# Editing a minibinder against pyrimidine/purine nucleoside phosphorylase

The starting design was an 81-residue minibinder that laid two helices across strands and loops of its target, a pyrimidine/purine nucleoside phosphorylase from Synergistales. All structures and effects on binding described here were computed, and none was tested by experiment.

Target sequence: MSEFINSVDVKVKVNIYCDGKVQSRTLRYPDGKTQTLGVYLPGEFEFHSDGPEKVVMTAGAVEVLFPGDKGWRLVETGGCYDVPANTVFKVRCSEISEYICDFL

Starting binder sequence: SGDSLEEQQRRLKLLLRELEALNIKYFAAFGAARRRFKASGGQDEQARREIEEYRAKVLAVRRAMKEAAEELEEVERRLAA

Predicted complex (target, then binder):
């Protein structure tokens, strides 16, 4: 991953979730596509997706739990997890972790 | 003779609860080791070894949970038959 992303708009208003324990910043590319760069503070969080997403971990590690899973799955830096549309899922982490989320 | 289906179900449910507790413990230890390693600028070799140890334990618990959950599903299917 390059240290810098170039030639993007950065949305001034930050996205805040889970009482501030999850935060992200929206980027808009010249072609109009968006993604978010985010951080998880230590904790356990529940999310509700609308459309499908792909999340890549860029620092730290999380565990994720999707409907029907029999246990949490570890996703470390460099790994990713896919989020189906219209899904309730959980993410937990024990250290500050960073991610990039692409909306599909 | 062997365990009844109800006894197998009970045992598998208890095992899954124990495995979840272990996963919580090992994932927390994994995170703590990663924080120590990072704070040392990558110089804490004990922390590096602990990262590998706890990663392996987290993955092993995940495999055990998957196996136990699959076995529990089969037992519950037979109980419903």
């Amino acid at each position: 991953m390059s240290e810098f992303i170039n030639s993007v708009d950065v949305k001034v208003k930050v996205n805040i979730y889970c009482d501030g324990k999850v935060q992200s910043r929206t980027l808009r590319y010249p072609d109009g596509k968006t993604q978010t760069l985010g951080v998880y503070l230590p904790g356990e969080f529940e999310f509700h997706s609308d459309g499908p997403e792909k999340v890549v971990m860029t620092a730290g590690a999380v565990e994720v739990l999707f409907p029907g899973d029999k246990g949490w799955r570890l996703v470390e830096t460099g790994g990713c997890y896919d989020v189906p549309a219209n899904t309730v899922f959980k993410v937990r982490c024990s250290e500050i972790s960073e991610y990039i989320c692409d909306f599909l | 003779s062997g365990d009844s289906l109800e006894e197998q179900q009970r045992r598998l449910k208890l095992l899954l609860r124990e495995l979840e507790a272990l996963n919580i413990k090992y994932f927390a230890a994994f995170g703590a080791a990663r924080r120590r390693f990072k704070a040392s600028g990558g110089q804490d070799e004990q922390a590096r070894r602990e990262i590998e140890e706890y990663r392996a334990k987290v993955l092993a618990v995940r495999r055990a949970m998957k196996e136990a959950a699959e076995e529990l599903e089969e037992v519950e299917r037979r109980l419903a038959a």

On binder helix 1, Phe27 rested among the target's Val62, Glu63, Leu74, Arg92 and Cys93. Around it, Glu20, Asn23, Arg34 and Arg35 made polar contacts with target Arg92, Glu63, Glu95 and Ser94, respectively. Helix 2 placed Val58 against target Leu74, while its Arg55 and Glu73 formed salt bridges with target Glu76 and Lys70.

Each round edited the parent, meaning the best design up to that point, and was compared with it.

## Round 1: R34I + E73N

The binder's Arg34 lay against target Gly60 and paired with target Glu95, while its Glu73 paired with target Lys70. With isoleucine and asparagine in their places, the variant scored far below the parent and was dropped. It could not be placed reliably on the target. Removing two salt bridges was a plausible cause, though the edits' shares could not be separated.

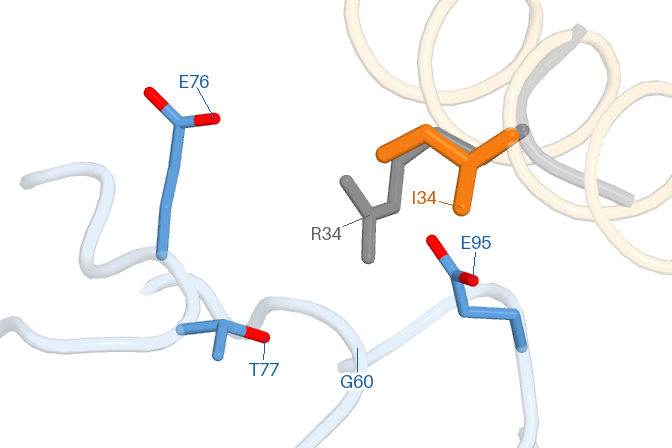
R34I overlaid on the parent's pose near target Gly60 and Glu95, with the old side chain gray, the new one orange and target residues blue. In every panel, a dashed line is a polar contact in that particular model; the discussion ignores those that don't recur across predictions.

## Round 2: A28N

Ala28 on helix 1 only grazed target Ser94. Asparagine was superior by the score, and this variant became the parent. The new side chain also just brushed that serine, so the contacts did not explain the gain.

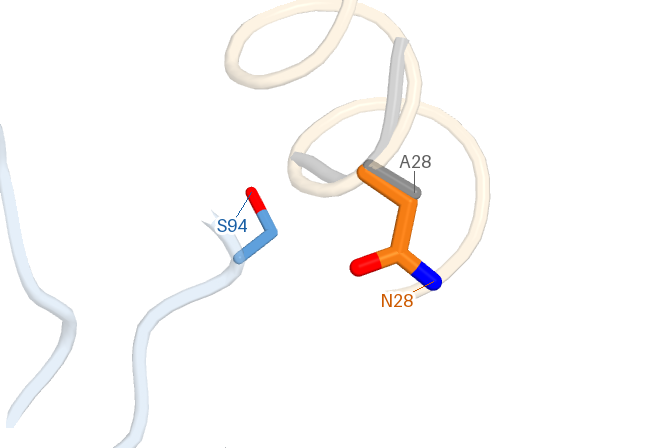
A28N beside target Ser94.

## Round 3: E73D

This edit shortened the binder's Glu73, the partner of target Lys70, by one carbon. The score was about level, and the parent stayed. Aspartate kept the salt bridge, perhaps because the flexible lysine could adjust, although binder Phe30 lost contact with target Leu74.

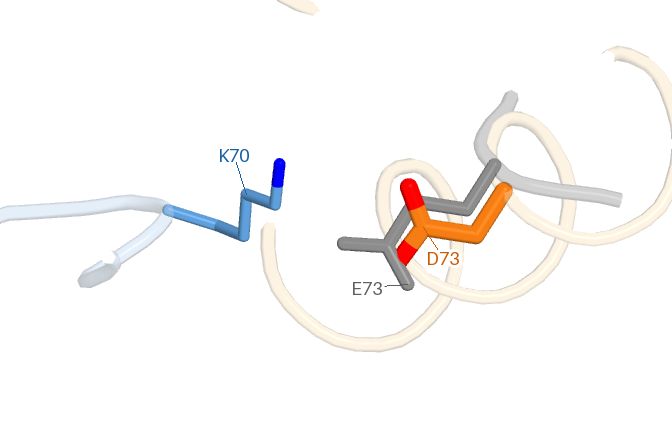
E73D beside target Lys70.

## Round 4: N23L

Asn23 on helix 1, hydrogen-bonded to target Glu63, became leucine. The result was far inferior by the score and was discarded. No dependable binding arrangement emerged. Leucine is similar in size but its side chain cannot hydrogen-bond, so it may have left the target's carboxylate covered and unpartnered.

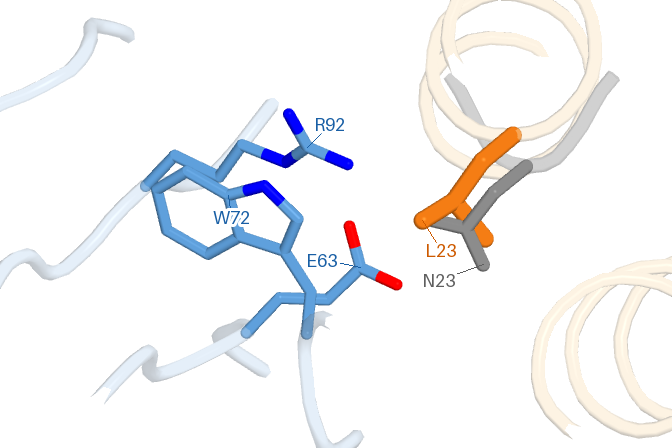
N23L with target Glu63, Trp72 and Arg92.

## Round 5: I24L

Ile24 on helix 1 scarcely reached target Arg92. Its isomer leucine scored above the parent and was carried forward. Leu24 settled against that arginine, suggesting that moving the branch one carbon outward put nonpolar bulk where the target could meet it.

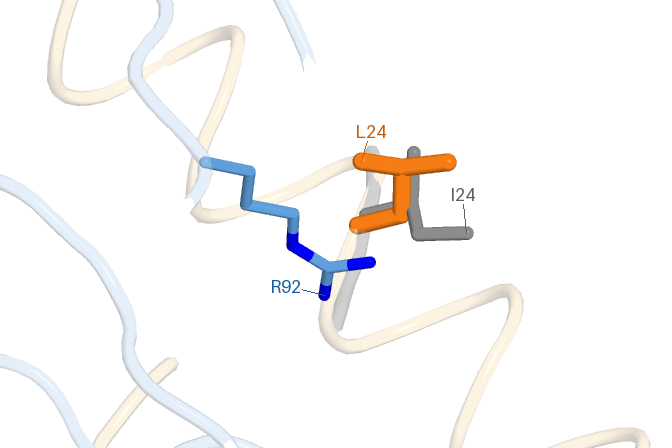
I24L beside target Arg92.

## Round 6: R62Q

Arg62 on helix 2 hydrogen-bonded to the backbone of target Gly71 and Trp72 and lay against the similarly charged target Arg73. Glutamine proved superior by the score and joined the parent.

Gln62 hydrogen-bonded to the target's Glu63 and the backbone of its Trp72 and Leu74, while resting on its Trp72 and Arg73. Binder Leu59 gained contact with target Leu74, though binder Phe30 and Met65 lost some packing. Relief of charge repulsion and an amide able to both donate and accept hydrogen bonds probably contributed.

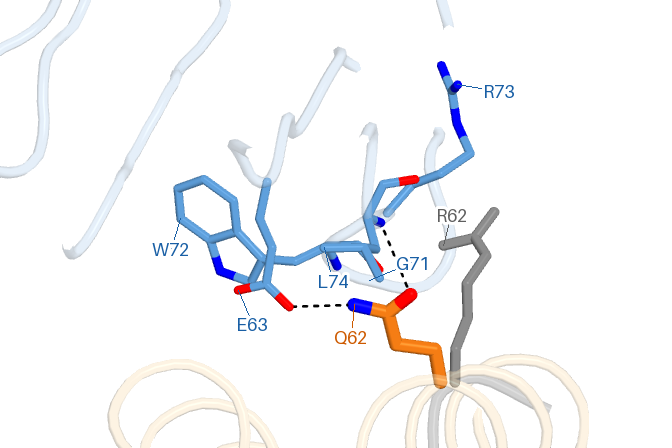
R62Q among target Glu63, Gly71, Trp72, Arg73 and Leu74.

## Round 7: G31Y

Gly31 on helix 1, in faint contact with target Ser94 and Glu95, became tyrosine. The variant fell far below the parent and was set aside. It had no trustworthy placement, possibly because the helix passed too close to this target loop to admit a ring.

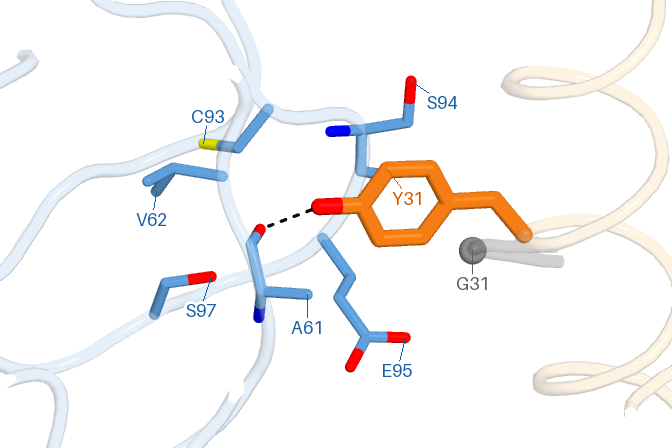
G31Y near target Ala61, Val62, Ser94 and Glu95.

## Round 8: F27K

Lysine replaced the binder's Phe27, whose ring touched target Val62, Glu63, Leu74, Arg92 and Cys93. By the score this was far inferior, so phenylalanine stayed. The complex could no longer be modeled with confidence. A flexible, charged chain was probably a poor substitute for a broad ring on this partly hydrophobic patch.

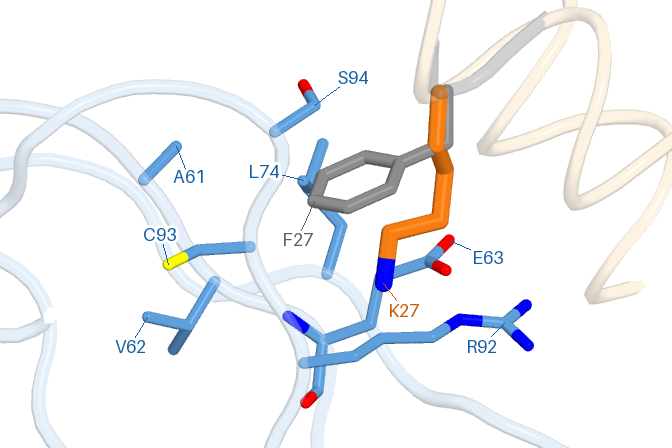
F27K overlaid on the parent's pose among target Val62, Glu63, Leu74, Arg92 and Cys93.

## Round 9: N23H

The binder's Asn23, which hydrogen-bonded to target Glu63, was changed to histidine. This scored far below the parent and was not kept. His23 preserved the bond and added packing against target Glu63 and Trp72, but binder Gln62 lost its packing with target Trp72 and its bond to the target's Leu74 backbone. Taken with the leucine result, this suggested that the position needed both polarity and compactness.

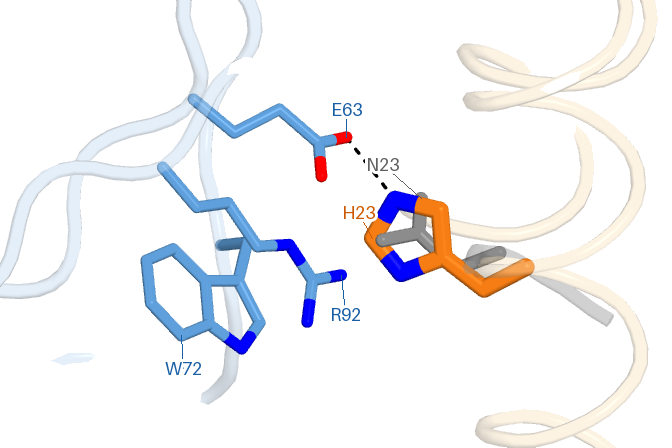
N23H with target Glu63, Trp72 and Arg92.

## Round 10: Q62H

Histidine replaced the binder's Gln62, which linked target Glu63 with the target backbone at Trp72 and Leu74. The two designs scored about the same, and glutamine remained. His62 kept the first two hydrogen bonds and packed against the leucine instead, while binder Asn23 gained a bond to target Arg92. A polar ring could apparently do much of the amide's work here.

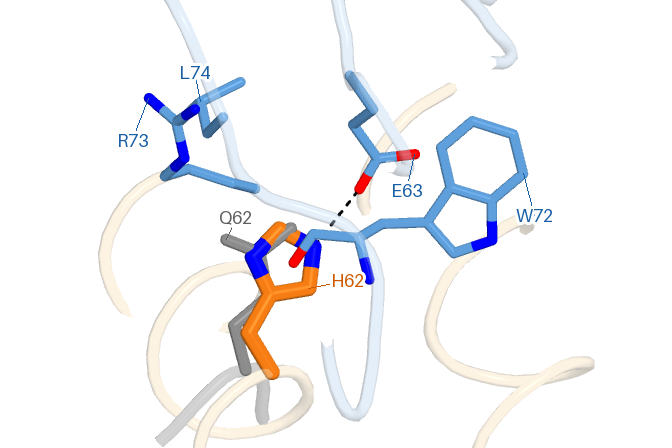
Q62H among target Glu63, Trp72, Arg73 and Leu74.

## Round 11: R55T

Arg55 on helix 2 lay along target Glu76 and formed a salt bridge with it. Threonine put the variant far below the parent and was rejected. The short, neutral side chain hardly reached target Leu74 or Glu76, so lost charge and reach were the likely causes.

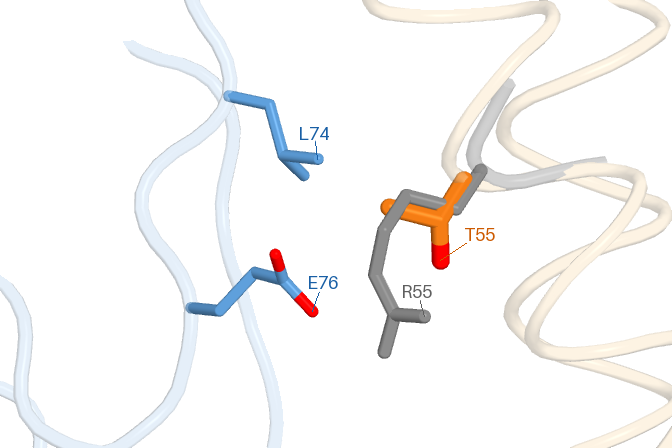
R55T near target Leu74 and Glu76.

## Round 12: R34P

The binder's Arg34, in contact with target Gly60 and Glu95, became proline. The parent was far superior by the score and was retained. Pro34 only skimmed target Glu95, the binder shifted, and its Lys66 left target Lys70. Besides removing the salt bridge, proline may have distorted the helix, since it lacks a backbone amide hydrogen.

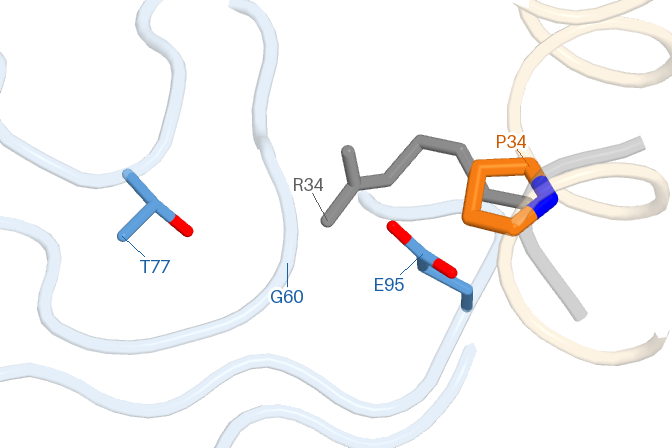
R34P near target Gly60, Thr77 and Glu95.

## Round 13: Q62Y

Tyrosine took the place of the binder's Gln62, the hydrogen-bond partner of target Glu63, Trp72 and Leu74. It scored far below the parent and went no further. Tyr62 leaned on target Gly71 and Trp72 without making those bonds, and binder Leu59 parted from target Leu74. Since histidine had been tolerated, the trouble was probably the larger ring and missing bonds.

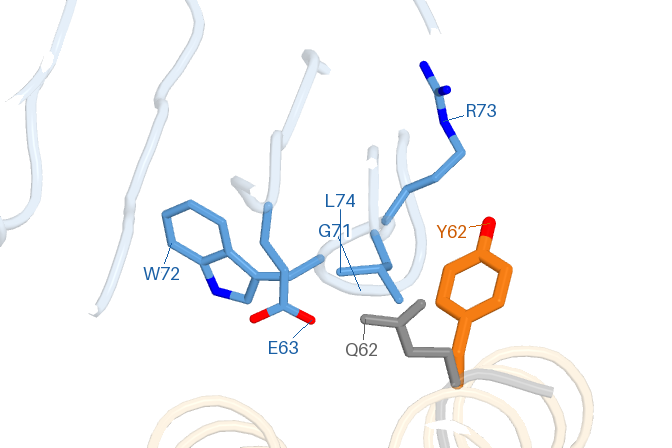
Q62Y among target Glu63, Gly71, Trp72 and Leu74.

## Round 14: R34E + E73D

These edits reversed the charge of binder Arg34, paired with target Glu95, and shortened binder Glu73, paired with target Lys70. The combination was far inferior by the score and was abandoned. Neither new residue held a consistent contact with the target. E73D alone had been neutral in an earlier parent, which pointed to R34E, plausibly through a lost salt bridge and repulsion between acids.

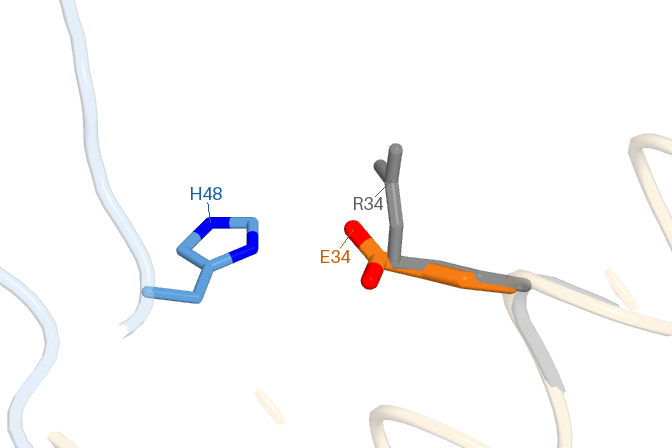
R34E near target His48, with the parent binder overlaid on the new pose.

## Round 15: M65F + K66R

On helix 2, Met65 by now only brushed target Lys70 and Gly71, while its neighbor Lys66 rested on that lysine. Phenylalanine and arginine together scored above the parent, and both were adopted. Phe65 packed against both target residues, and Arg66 kept its predecessor's contact. A flat ring may suit the exposed backbone at a glycine, but neither edit was tested alone.

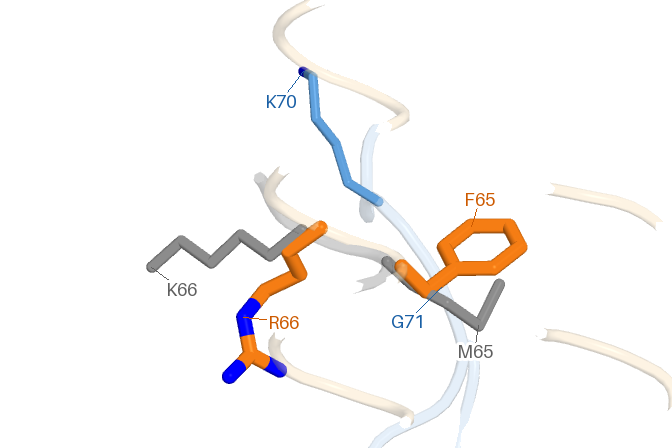
M65F + K66R beside target Lys70 and Gly71.

## Round 16: G31N + F65V

Binder Gly31, lightly touching target Ser94 and Glu95, became asparagine, and binder Phe65, lying on target Lys70 and Gly71, became valine. The pair was inferior by the score, leaving the parent unchanged.

Asn31 hydrogen-bonded to target Ser94, but binder Phe27 lost its backbone hydrogen bond with that serine. Val65 barely reached the loop that the ring had covered. Either change could have been responsible.

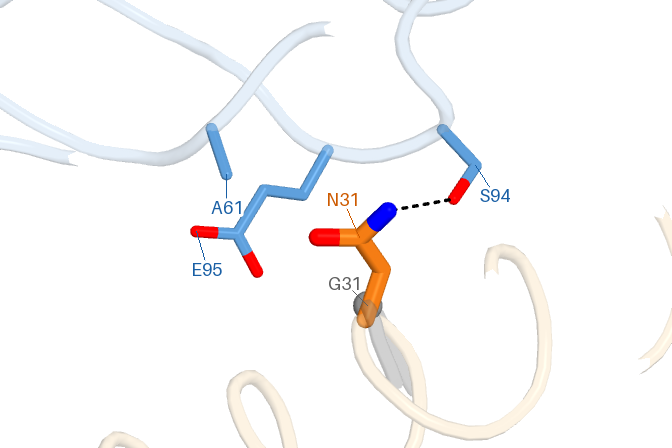
G31N near target Ala61, Ser94 and Glu95.

## Round 17: L24F + A69I

Binder Leu24, against target Arg92, grew to phenylalanine, and binder Ala69, against target Lys70, grew to isoleucine. The variant scored below the parent and was dropped. Phe24 made only glancing contact with the arginine, while Ile69 stayed on the lysine. Poorer fit at position 24 was one possible cause, though the isoleucine could not be excluded.

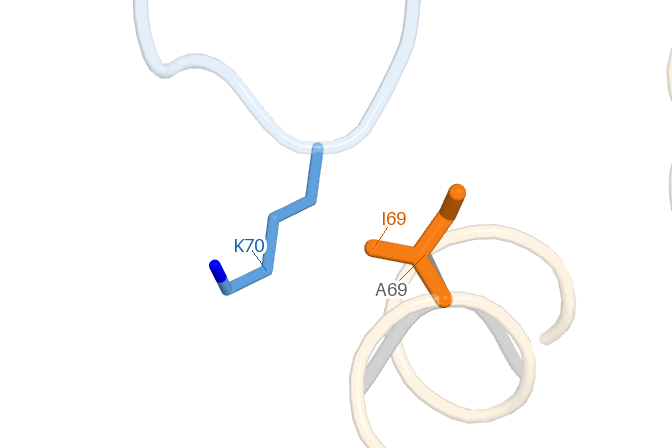
A69I beside target Lys70.

## Round 18: E20D

Glu20 on helix 1 formed a salt bridge with target Arg92. Shortening it to aspartate left the score essentially unchanged, and the parent was kept. Asp20 lost the bridge and merely grazed target Trp72, suggesting that this charge pair contributed little.

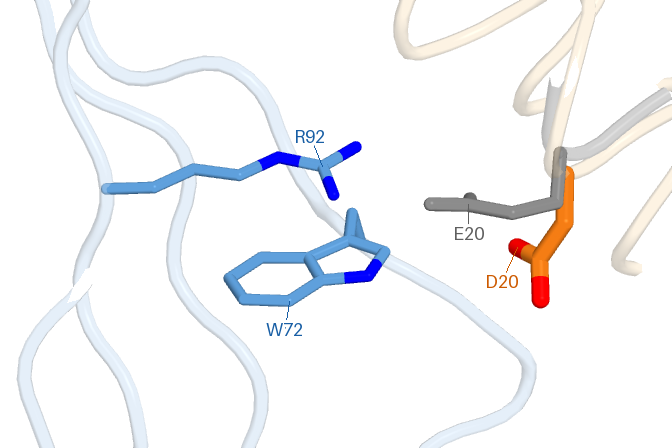
E20D near target Trp72 and Arg92.

## The final design

The best design carried I24L + A28N + R62Q + M65F + K66R. It scored far above the starting design, and its interface was predicted with confidence.

Final binder sequence: SGDSLEEQQRRLKLLLRELEALNLKYFNAFGAARRRFKASGGQDEQARREIEEYRAKVLAVQRAFREAAEELEEVERRLAA

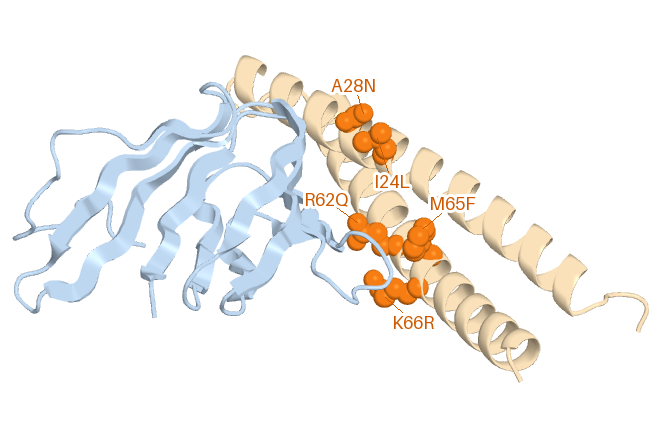
The final complex, with the target pale blue, the binder pale orange and side chains that differ from the start as orange spheres.

## What this target wants from a binder

On helix 1, the predictions favored phenylalanine at 27 over target Val62 and Leu74, a compact amide at 23 facing target Glu63, leucine at 24 against target Arg92, and arginine at 34 for target Glu95. Glycine remained the best option tried at 31, and asparagine at 28 helped for unclear reasons.

On helix 2, they favored arginine at 55 for target Glu76, and glutamine or histidine at 62 to hydrogen-bond with target Glu63 and nearby backbone. Phenylalanine at 65 and arginine at 66 were favored as a pair beside the target's Lys70 loop. Either acid served at binder positions 20 and 73.

The predictions argued against lysine at binder position 27, leucine or histidine at 23, tyrosine at 31 or 62, and giving up the arginines at 34 and 55. Arginine at 62, beside target Arg73, was also less favored than glutamine.